Biochemist: The target is a bacterial tRNA-specific adenosine deaminase, which converts adenosine to inosine in tRNA. Where does the binder sit?

Structural biologist: This 67-residue minibinder lies against the target's C-terminal helix and neighboring loops. The structures and binding effects, however plausible, are computed rather than measured.

Biochemist: The target sequence is: MSYPQNNSQITNIDSIDHEYWMQQAILQAKEAEKLGEVPIGAIIVRGDDVVAKGFNLREQTMDPTAHAEMIAIRDASQQLDAWRLLECRLYVTLEPCPMCAGAIVQARVPQVIYGTTDPKAGCAGTLMNLLQEPRFNHRTEVIPNVLQEECSLLLTTFFRKLRNKL

The starting binder, our first parent, is: DEERDARLLNYFVENGLLDGFSDAEEGQLDYFFYEEFDAYPGELSDEEFIEIFKERVAEFRKQRDAQ

Structure prediction before any mutation:
């Protein structure tokens, strides 16, 4: 019988490959693009398990709250039968907006990893940081700029295509 | 109006408003324009949007240069 004697297993927190998981969120962003949506994607991970996925569906559903994070949070709550998403990490290709940052706090998500900043509505460090607001009863750790260039290029590609169709 | 969005975005490119930005940075600015343009449908002239976009580009450059 072998208990974890491997230091890499003991220090798995330090060895989490956030780029690997962000690639999964990028795949979700590409699903949005296939539907003509702005390509923003998210996943929620607990341990080594993807418990939920989401991508932008605002235009498809005519729902102003149908952001990638909101869809992933709702799905994760259903899958885990819990409104608290304890031990979860949320990966999203674009910095959370005020609505999504609030939802992340309300869901008690411990960690958010985001791809690129949102200069219009970013509330995980750009315009403000609702995830680290000390007056709230929960703070979410923020890891920014993971695969930043790739996440931004999704937007560039989408909007160049939009310009060329017209 | 999708044709108006495309026309204004192309105007920005043709007049150098996106000059000096990487391809990745262009996407962030395009996303800003897309979201801001829809905030007030039909209430702003092209000239008013162009001035708003110029201000946002200047602000974006400041944020990038402060890194």
């Amino acid at each position: 019988m072998s208990y974890p004697q491997n230091n890499s297993q003991i220090t798995n927190i330090d060895s989490i490959d956030h780029e690997y998981w962000m690639q999964q969120a990028i795949l979700q962003a590409k699903e949005a693009e296939k539907l003509g949506e702005v390509p923003i994607g998210a996943i929620i991970v607990r341990g080594d398990d993807v418990v939920a996925k989401g991508f932008n569906l605002r235009e498809q559903t005519m729902d102003p709250t149908a952001h990638a994070e909101m869809i992933a949070i709702r799905d994760a709550s259903q899958q885990l039968d819990a409104w608290r998403l304890l031990e979860c990490r949320l990966y999203v290709t674009l910095e959370p907006c005020p609505m999504c940052a609030g939802a992340i706090v309300q869901a008690r998500v411990p960690q958010v990893i985001y791809g690129t900043t949102d200069p219009k509505a970013g509330c995980a460090g750009t315009l403000m940081n609702l995830l680290q607001e000390p007056r709230f009863n929960h703070r979410t750790e923020v890891i920014p700029n993971v695969l930043q260039e790739e996440c931004s290029l999704l937007l560039t590609t989408f909007f160049r295509k939009l310009r060329n169709k017209l | 109006d999708e044709e108006r969005d495309a026309r204004l975005l192309n105007y920005f490119v043709e007049n150098g408003l996106l000059d000096g930005f990487s391809d990745a940075e262009e996407g962030q600015l395009d996303y800003f324009f897309y979201e801001e343009f829809d905030a007030y449908p039909g209430e702003l002239s092209d000239e008013e949007f162009i001035e708003i976009f110029k201000e946002r580009v200047a602000e974006f450059r400041k944020q990038r240069d402060a890194q």

Does D30Y with D38K improve binding?

Structural biologist: Yes, predicted binding improves, and this candidate becomes the parent. In binder helix 2, Tyr30 keeps Asp30's packing against target Phe159 and replaces its salt bridge to Arg163 with a hydrogen bond. Binder Lys38 grazes target Glu59, where Asp38 had no steady contact. An aromatic ring may suit Phe159 better, but neither substitution can be credited alone.

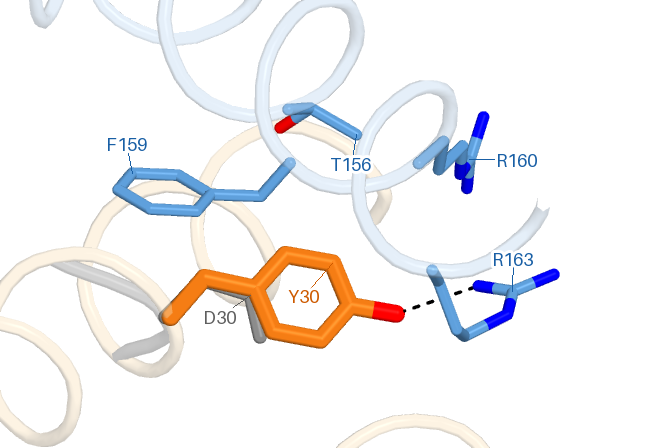
D30Y, with the old side chain gray, the new one orange, and target Phe159 and Arg163 blue. Each close-up shows one of several predicted models, with close polar atoms joined by dashes; the description keeps to bonds found in a majority of the models.

Biochemist: I'm curious whether L9A with Y34F holds the target more firmly than the parent does.

Structural biologist: No, far less firmly, by prediction. Binder Leu9 rests against target Leu162 and Arg163, and binder Tyr34 against target Val38 and Phe159. The candidate has no reliable pose, and either the lost bulk or the lost hydroxyl could be responsible.

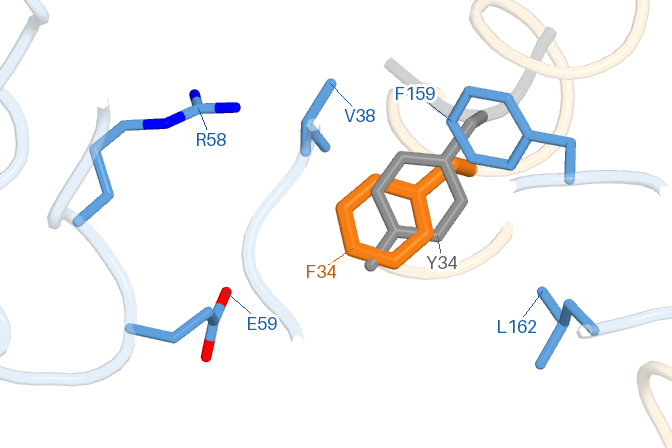
Y34F beside target Val38 and Phe159.

Biochemist: Would E26K make it bind any differently?

Structural biologist: Yes, it is expected to bind more weakly. Binder Glu26 touches target Thr156 and forms salt bridges with Arg160 and Arg163. Lysine's placement is uncertain, but those arginines would probably repel it.

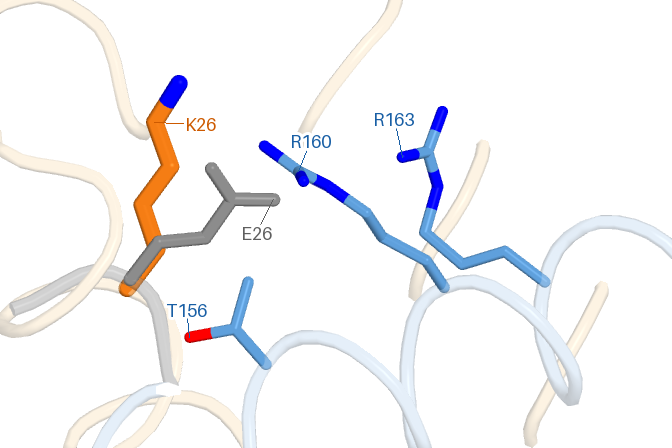
E26K near target Thr156, Arg160 and Arg163.

Biochemist: Does G27S improve binding?

Structural biologist: No, predicted binding is far worse. The backbone of binder Gly27 hydrogen-bonds to target Thr156, and with serine no convincing pose emerges. The helices may approach too closely here for even a small side chain.

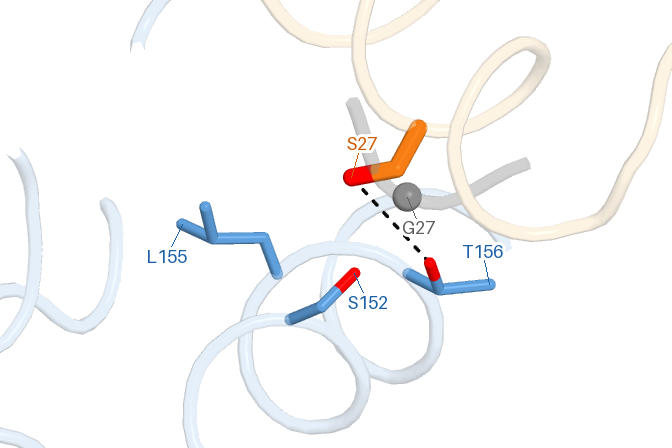
G27S beside target Ser152, Leu155 and Thr156.

Biochemist: I'd value your view on whether A6Q gives a firmer hold.

Structural biologist: No, the modelled hold is weaker. Ala6, in binder helix 1, nestles against target Arg163 and Leu166. The candidate's pose is unresolved, but a longer, polar glutamine may fit poorly where a methyl group sits.

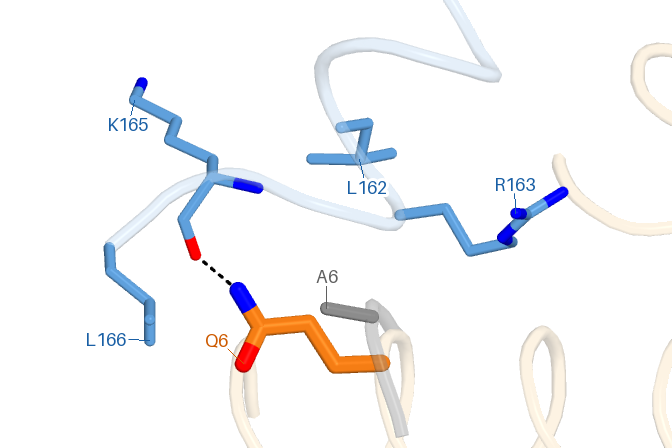
A6Q near target Leu162, Arg163 and Leu166.

Biochemist: Would G27H with Y31L change binding?

Structural biologist: Yes, it is computed to be much weaker, with no dependable pose. Binder Tyr31 lies among target Val38, Leu94, Leu155 and Phe159. Leucine may underfill that hydrophobic pocket, while histidine may crowd binder Gly27's approach to target Thr156. Their effects can't be separated here.

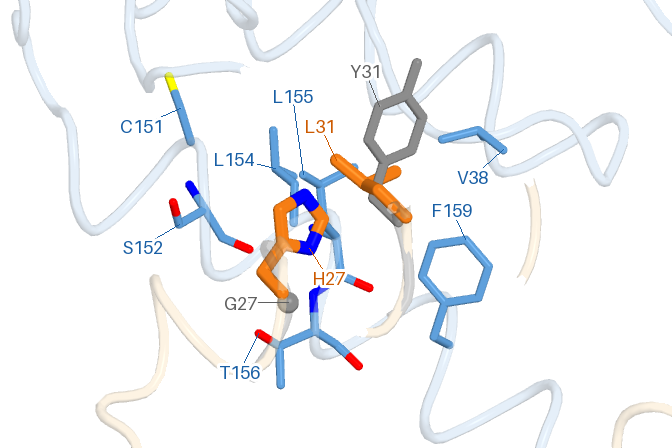
Y31L and G27H laid onto the parent's pose, with target Val38, Leu155, Thr156 and Phe159.

Biochemist: Does G27Y alone help?

Structural biologist: No, it greatly weakens predicted binding, and the binder can't be placed reliably. A bulky ring would plausibly push its backbone away from target Thr156, glycine's hydrogen-bond partner.

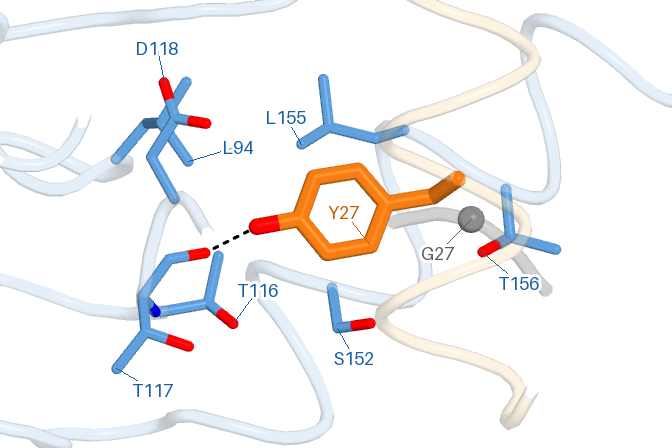
G27Y among target Leu94, Ser152, Leu155 and Thr156.

Biochemist: I wonder whether G27T holds the target more firmly.

Structural biologist: No, far less firmly in the prediction, which settles on no clear pose. Threonine branches right next to the backbone, so it probably also obstructs the close approach to target Thr156.

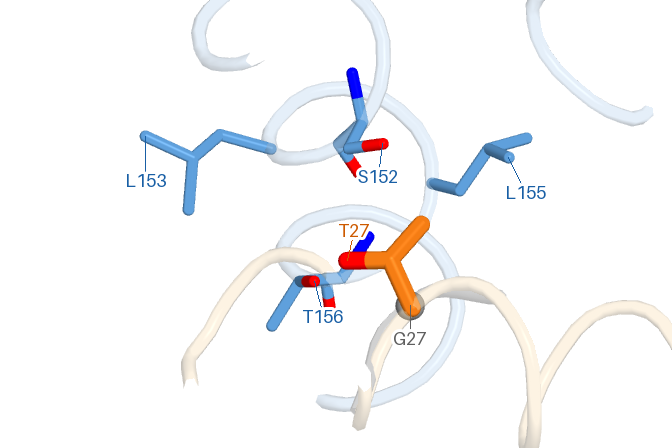
G27T laid onto the parent's pose, with target Ser152, Leu155 and Thr156.

Biochemist: Would E3Y with N10Y bind differently from the parent?

Structural biologist: Yes, much more weakly, as modelled. In helix 1, binder Glu3 touches target Leu166, while binder Asn10 hydrogen-bonds to both the backbone and side chain of target Arg163. The new arrangement is uncertain. Tyrosine may be too long to reproduce asparagine's bonds, though either substitution could be at fault.

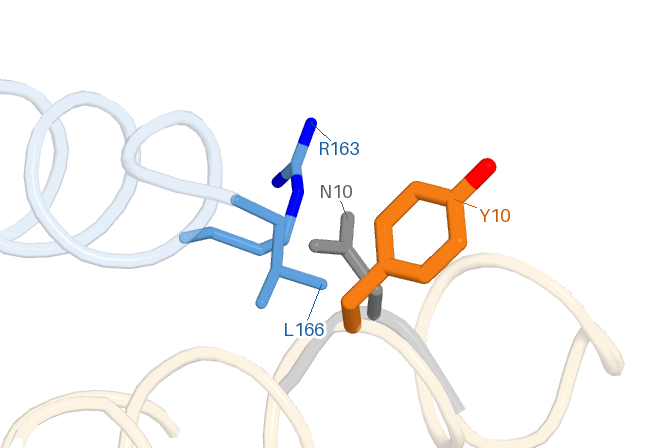
N10Y laid onto the parent's pose, with target Arg163 and Leu166.

Biochemist: Does E2N with E26D improve binding?

Structural biologist: No, computed binding is far worse, without a trustworthy pose. Binder Glu2 touches target Leu162 and pairs with Lys165, using a charge that asparagine lacks. Binder Asp26 keeps its charge but may fall short of target Arg160 and Arg163. Either loss might matter.

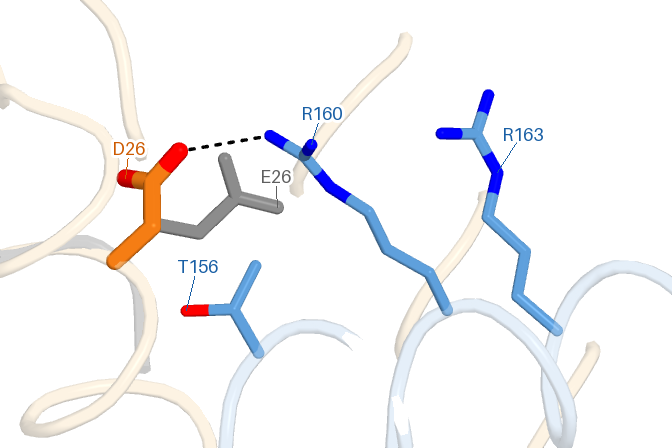
E26D near target Thr156, Arg160 and Arg163.

Biochemist: I'm curious whether L9V tightens the hold.

Structural biologist: No, it is predicted to loosen it. Valine is still hydrophobic, but may lack binder Leu9's reach to target Leu162 and Arg163. The candidate's pose is too uncertain to confirm that.

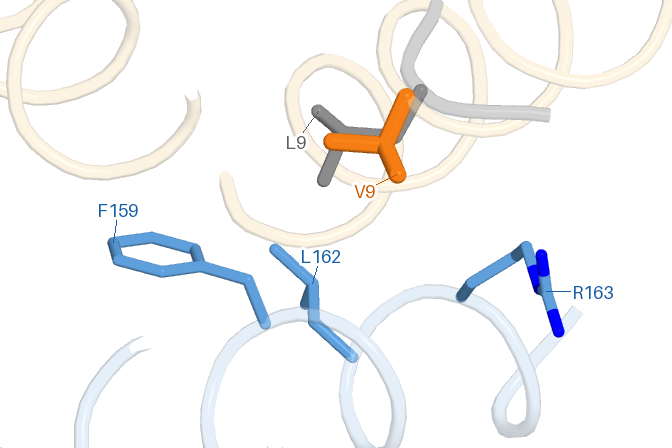
L9V near target Phe159, Leu162 and Arg163.

Biochemist: Would Q28H make any difference?

Structural biologist: No, essentially none to predicted binding, so the parent stays. Binder Gln28 hydrogen-bonds to target Thr116 and Thr117 and touches Pro119. Histidine instead bonds to target Thr116 and Ser152 and leans on Thr116, so one polar network seems to compensate for the other.

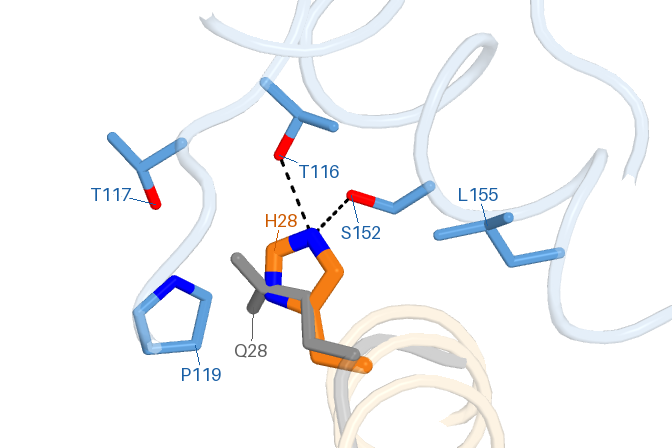
Q28H among target Thr116, Thr117, Pro119 and Ser152.

Biochemist: Does E35K strengthen binding?

Structural biologist: No, modelled binding gets worse. Binder Glu35 forms a salt bridge with target Arg58 and lies against Lys120. The new contacts are unclear, but a positive charge between those basic residues is probably unfavorable.

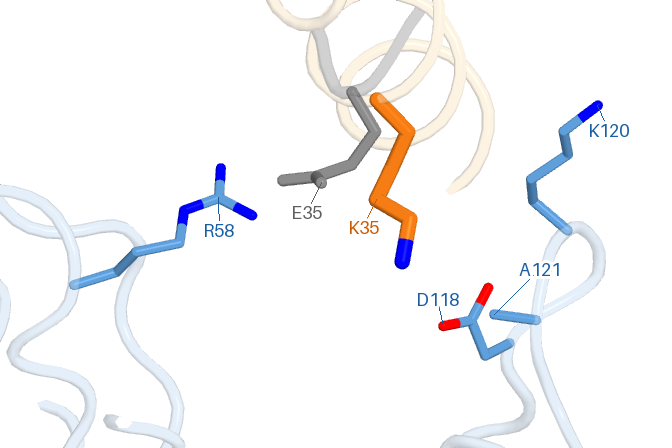
E35K near target Arg58 and Lys120.

Biochemist: Can you tell me whether D23K with Y34N grips more firmly?

Structural biologist: The expected grip is far weaker, and no pose is well supported. Binder Asp23 pairs with target Arg160, and its backbone bonds to Thr156. Lysine reverses that charge, while binder Asn34 lacks the ring that covers target Val38 and Phe159. Both changes could contribute.

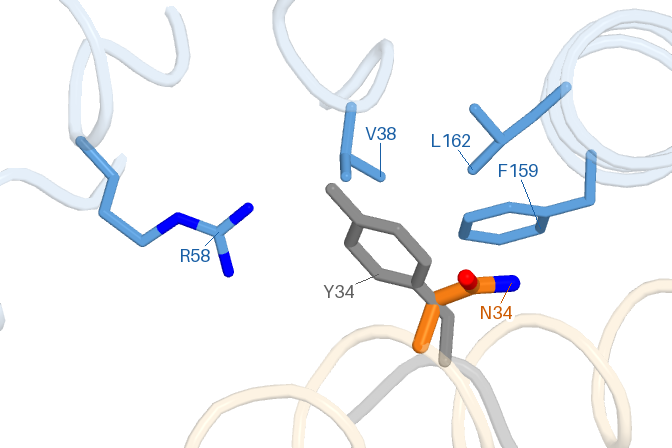
Y34N beside target Val38 and Phe159.

Biochemist: Would E36D alter binding?

Structural biologist: No, it is predicted to be about the same, and the parent is kept. Binder Asp36 retains Glu36's salt bridge to target Lys120, and binder Phe32 picks up contact with target Pro119. Either acid appears long enough here.

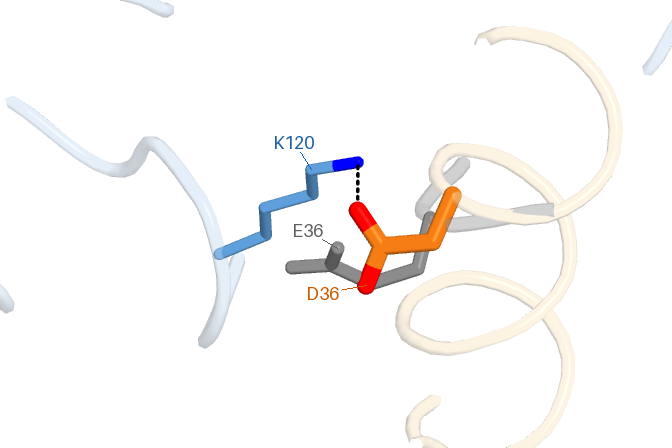
E36D beside target Lys120.

Biochemist: Does D5F improve binding?

Structural biologist: Yes, predicted binding improves greatly, making this the new parent. In helix 1, binder Asp5 touched target Leu162, whereas Phe5 packs against target Phe159. A ring probably suits this hydrophobic patch better than a carboxylate. Binder Ala6 also gains contact with target Leu162, and the backbone of binder Ala24 bonds to target Ser152. Meanwhile, binder Leu9 loses target Leu162, and binder Glu26 loses its bridge to target Arg163.

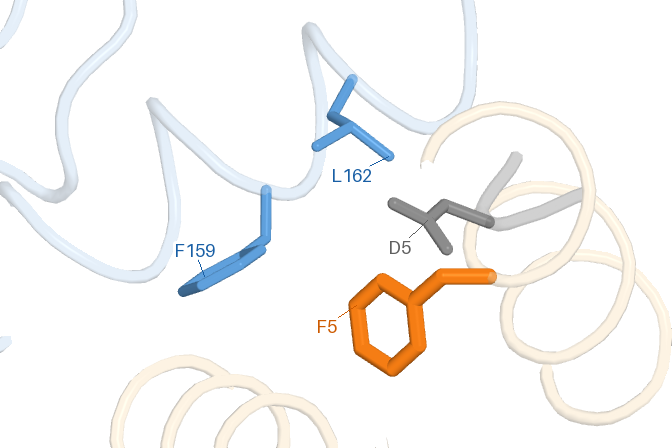
D5F beside target Phe159 and Leu162.

Biochemist: I'd like to know whether F32A holds more firmly than this parent.

Structural biologist: Yes, more firmly by prediction, and it is carried forward. Binder Phe32 pressed against target Pro119 and Lys120, which alanine only brushes. However, Gln63 in binder helix 3 now packs against target Pro119 and bonds to its backbone, so removing the ring may let that helix approach. Binder Tyr30 gains packing with target Arg163, although binder Asn10 loses its bond to that arginine's backbone and binder Tyr31 loses target Leu155.

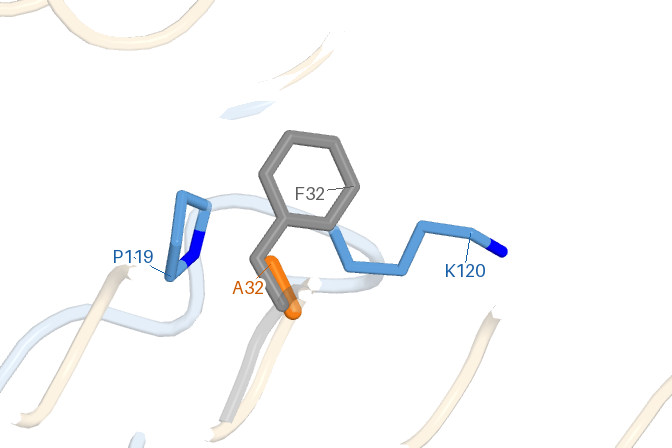
F32A beside target Pro119 and Lys120.

Biochemist: Would L9F bind any differently?

Structural biologist: Yes, far more weakly, as computed. Binder Phe9 touches target Arg163 as leucine did, but the larger ring seems to disturb the wider fit. Binder Ala6 and Glu26 lose packing with target Leu162 and Thr156, respectively, and binder Tyr30 loses its hydrogen bond to target Arg163. Binder Arg56 also ends up near the like charge of target Lys120.

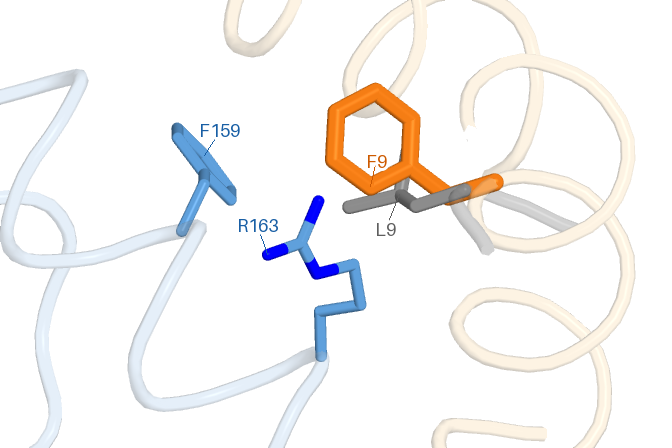
L9F near target Phe159 and Arg163.

Biochemist: Does R7F with Q63W improve binding?

Structural biologist: No, the pair is predicted to be roughly neutral, so the parent stands. Binder Phe7 gives up Arg7's contact with target Leu166. Binder Trp63 keeps target Thr126 but trades glutamine's contacts with Pro119 for packing against Thr117. Target Arg163 gains interactions with binder Ala6, Asn10 and Glu26 while losing packing with binder Tyr30. The gains and losses may cancel.

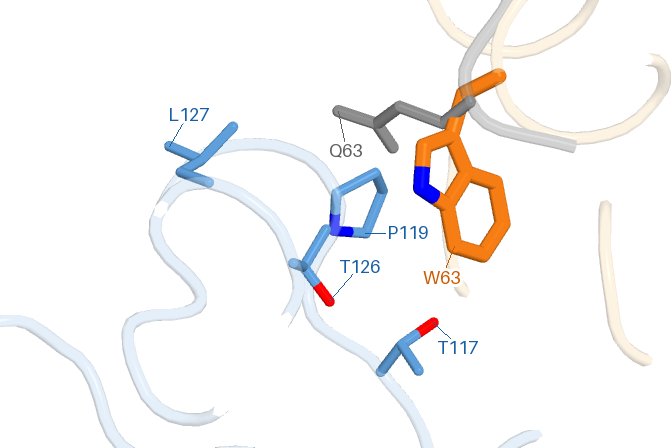
Q63W among target Thr117, Pro119 and Thr126.

Biochemist: Which candidate is best overall?

Structural biologist: The one carrying D5F, D30Y, F32A and D38K, with a confidently modelled interface and far better predicted binding than the start. Its sequence is: DEERFARLLNYFVENGLLDGFSDAEEGQLYYAFYEEFKAYPGELSDEEFIEIFKERVAEFRKQRDAQ

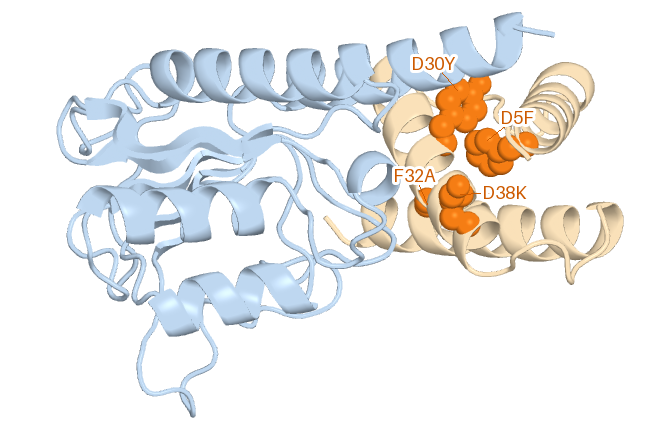
The final complex, with the target pale blue, the binder pale orange, and side chains that differ from the start as orange spheres.

Biochemist: So what does this target want from a binder?

Structural biologist: The predictions favor aromatic residues around target Phe159, supplied by binder Phe5, Tyr30, Tyr31 and Tyr34, though only Phe5's benefit is isolated. They favor glycine at binder position 27, against target Thr156, where every replacement fares far worse. Small side chains also suit binder positions 6 and 32, where alanine beats glutamine and phenylalanine, respectively. At binder position 9, leucine does better than either valine or phenylalanine.

Around that core, they favor acids facing the target's basic residues: binder Asp23 and Glu26 toward target Arg160, binder Glu35 toward target Arg58, and either acid at binder position 36 toward target Lys120. Hydrogen bonds complete the modelled interface, from binder Asn10 and Gln63 and from glutamine or histidine at position 28. The main things to avoid are lysine at binder positions 26 and 35, and added bulk where the helices meet closely.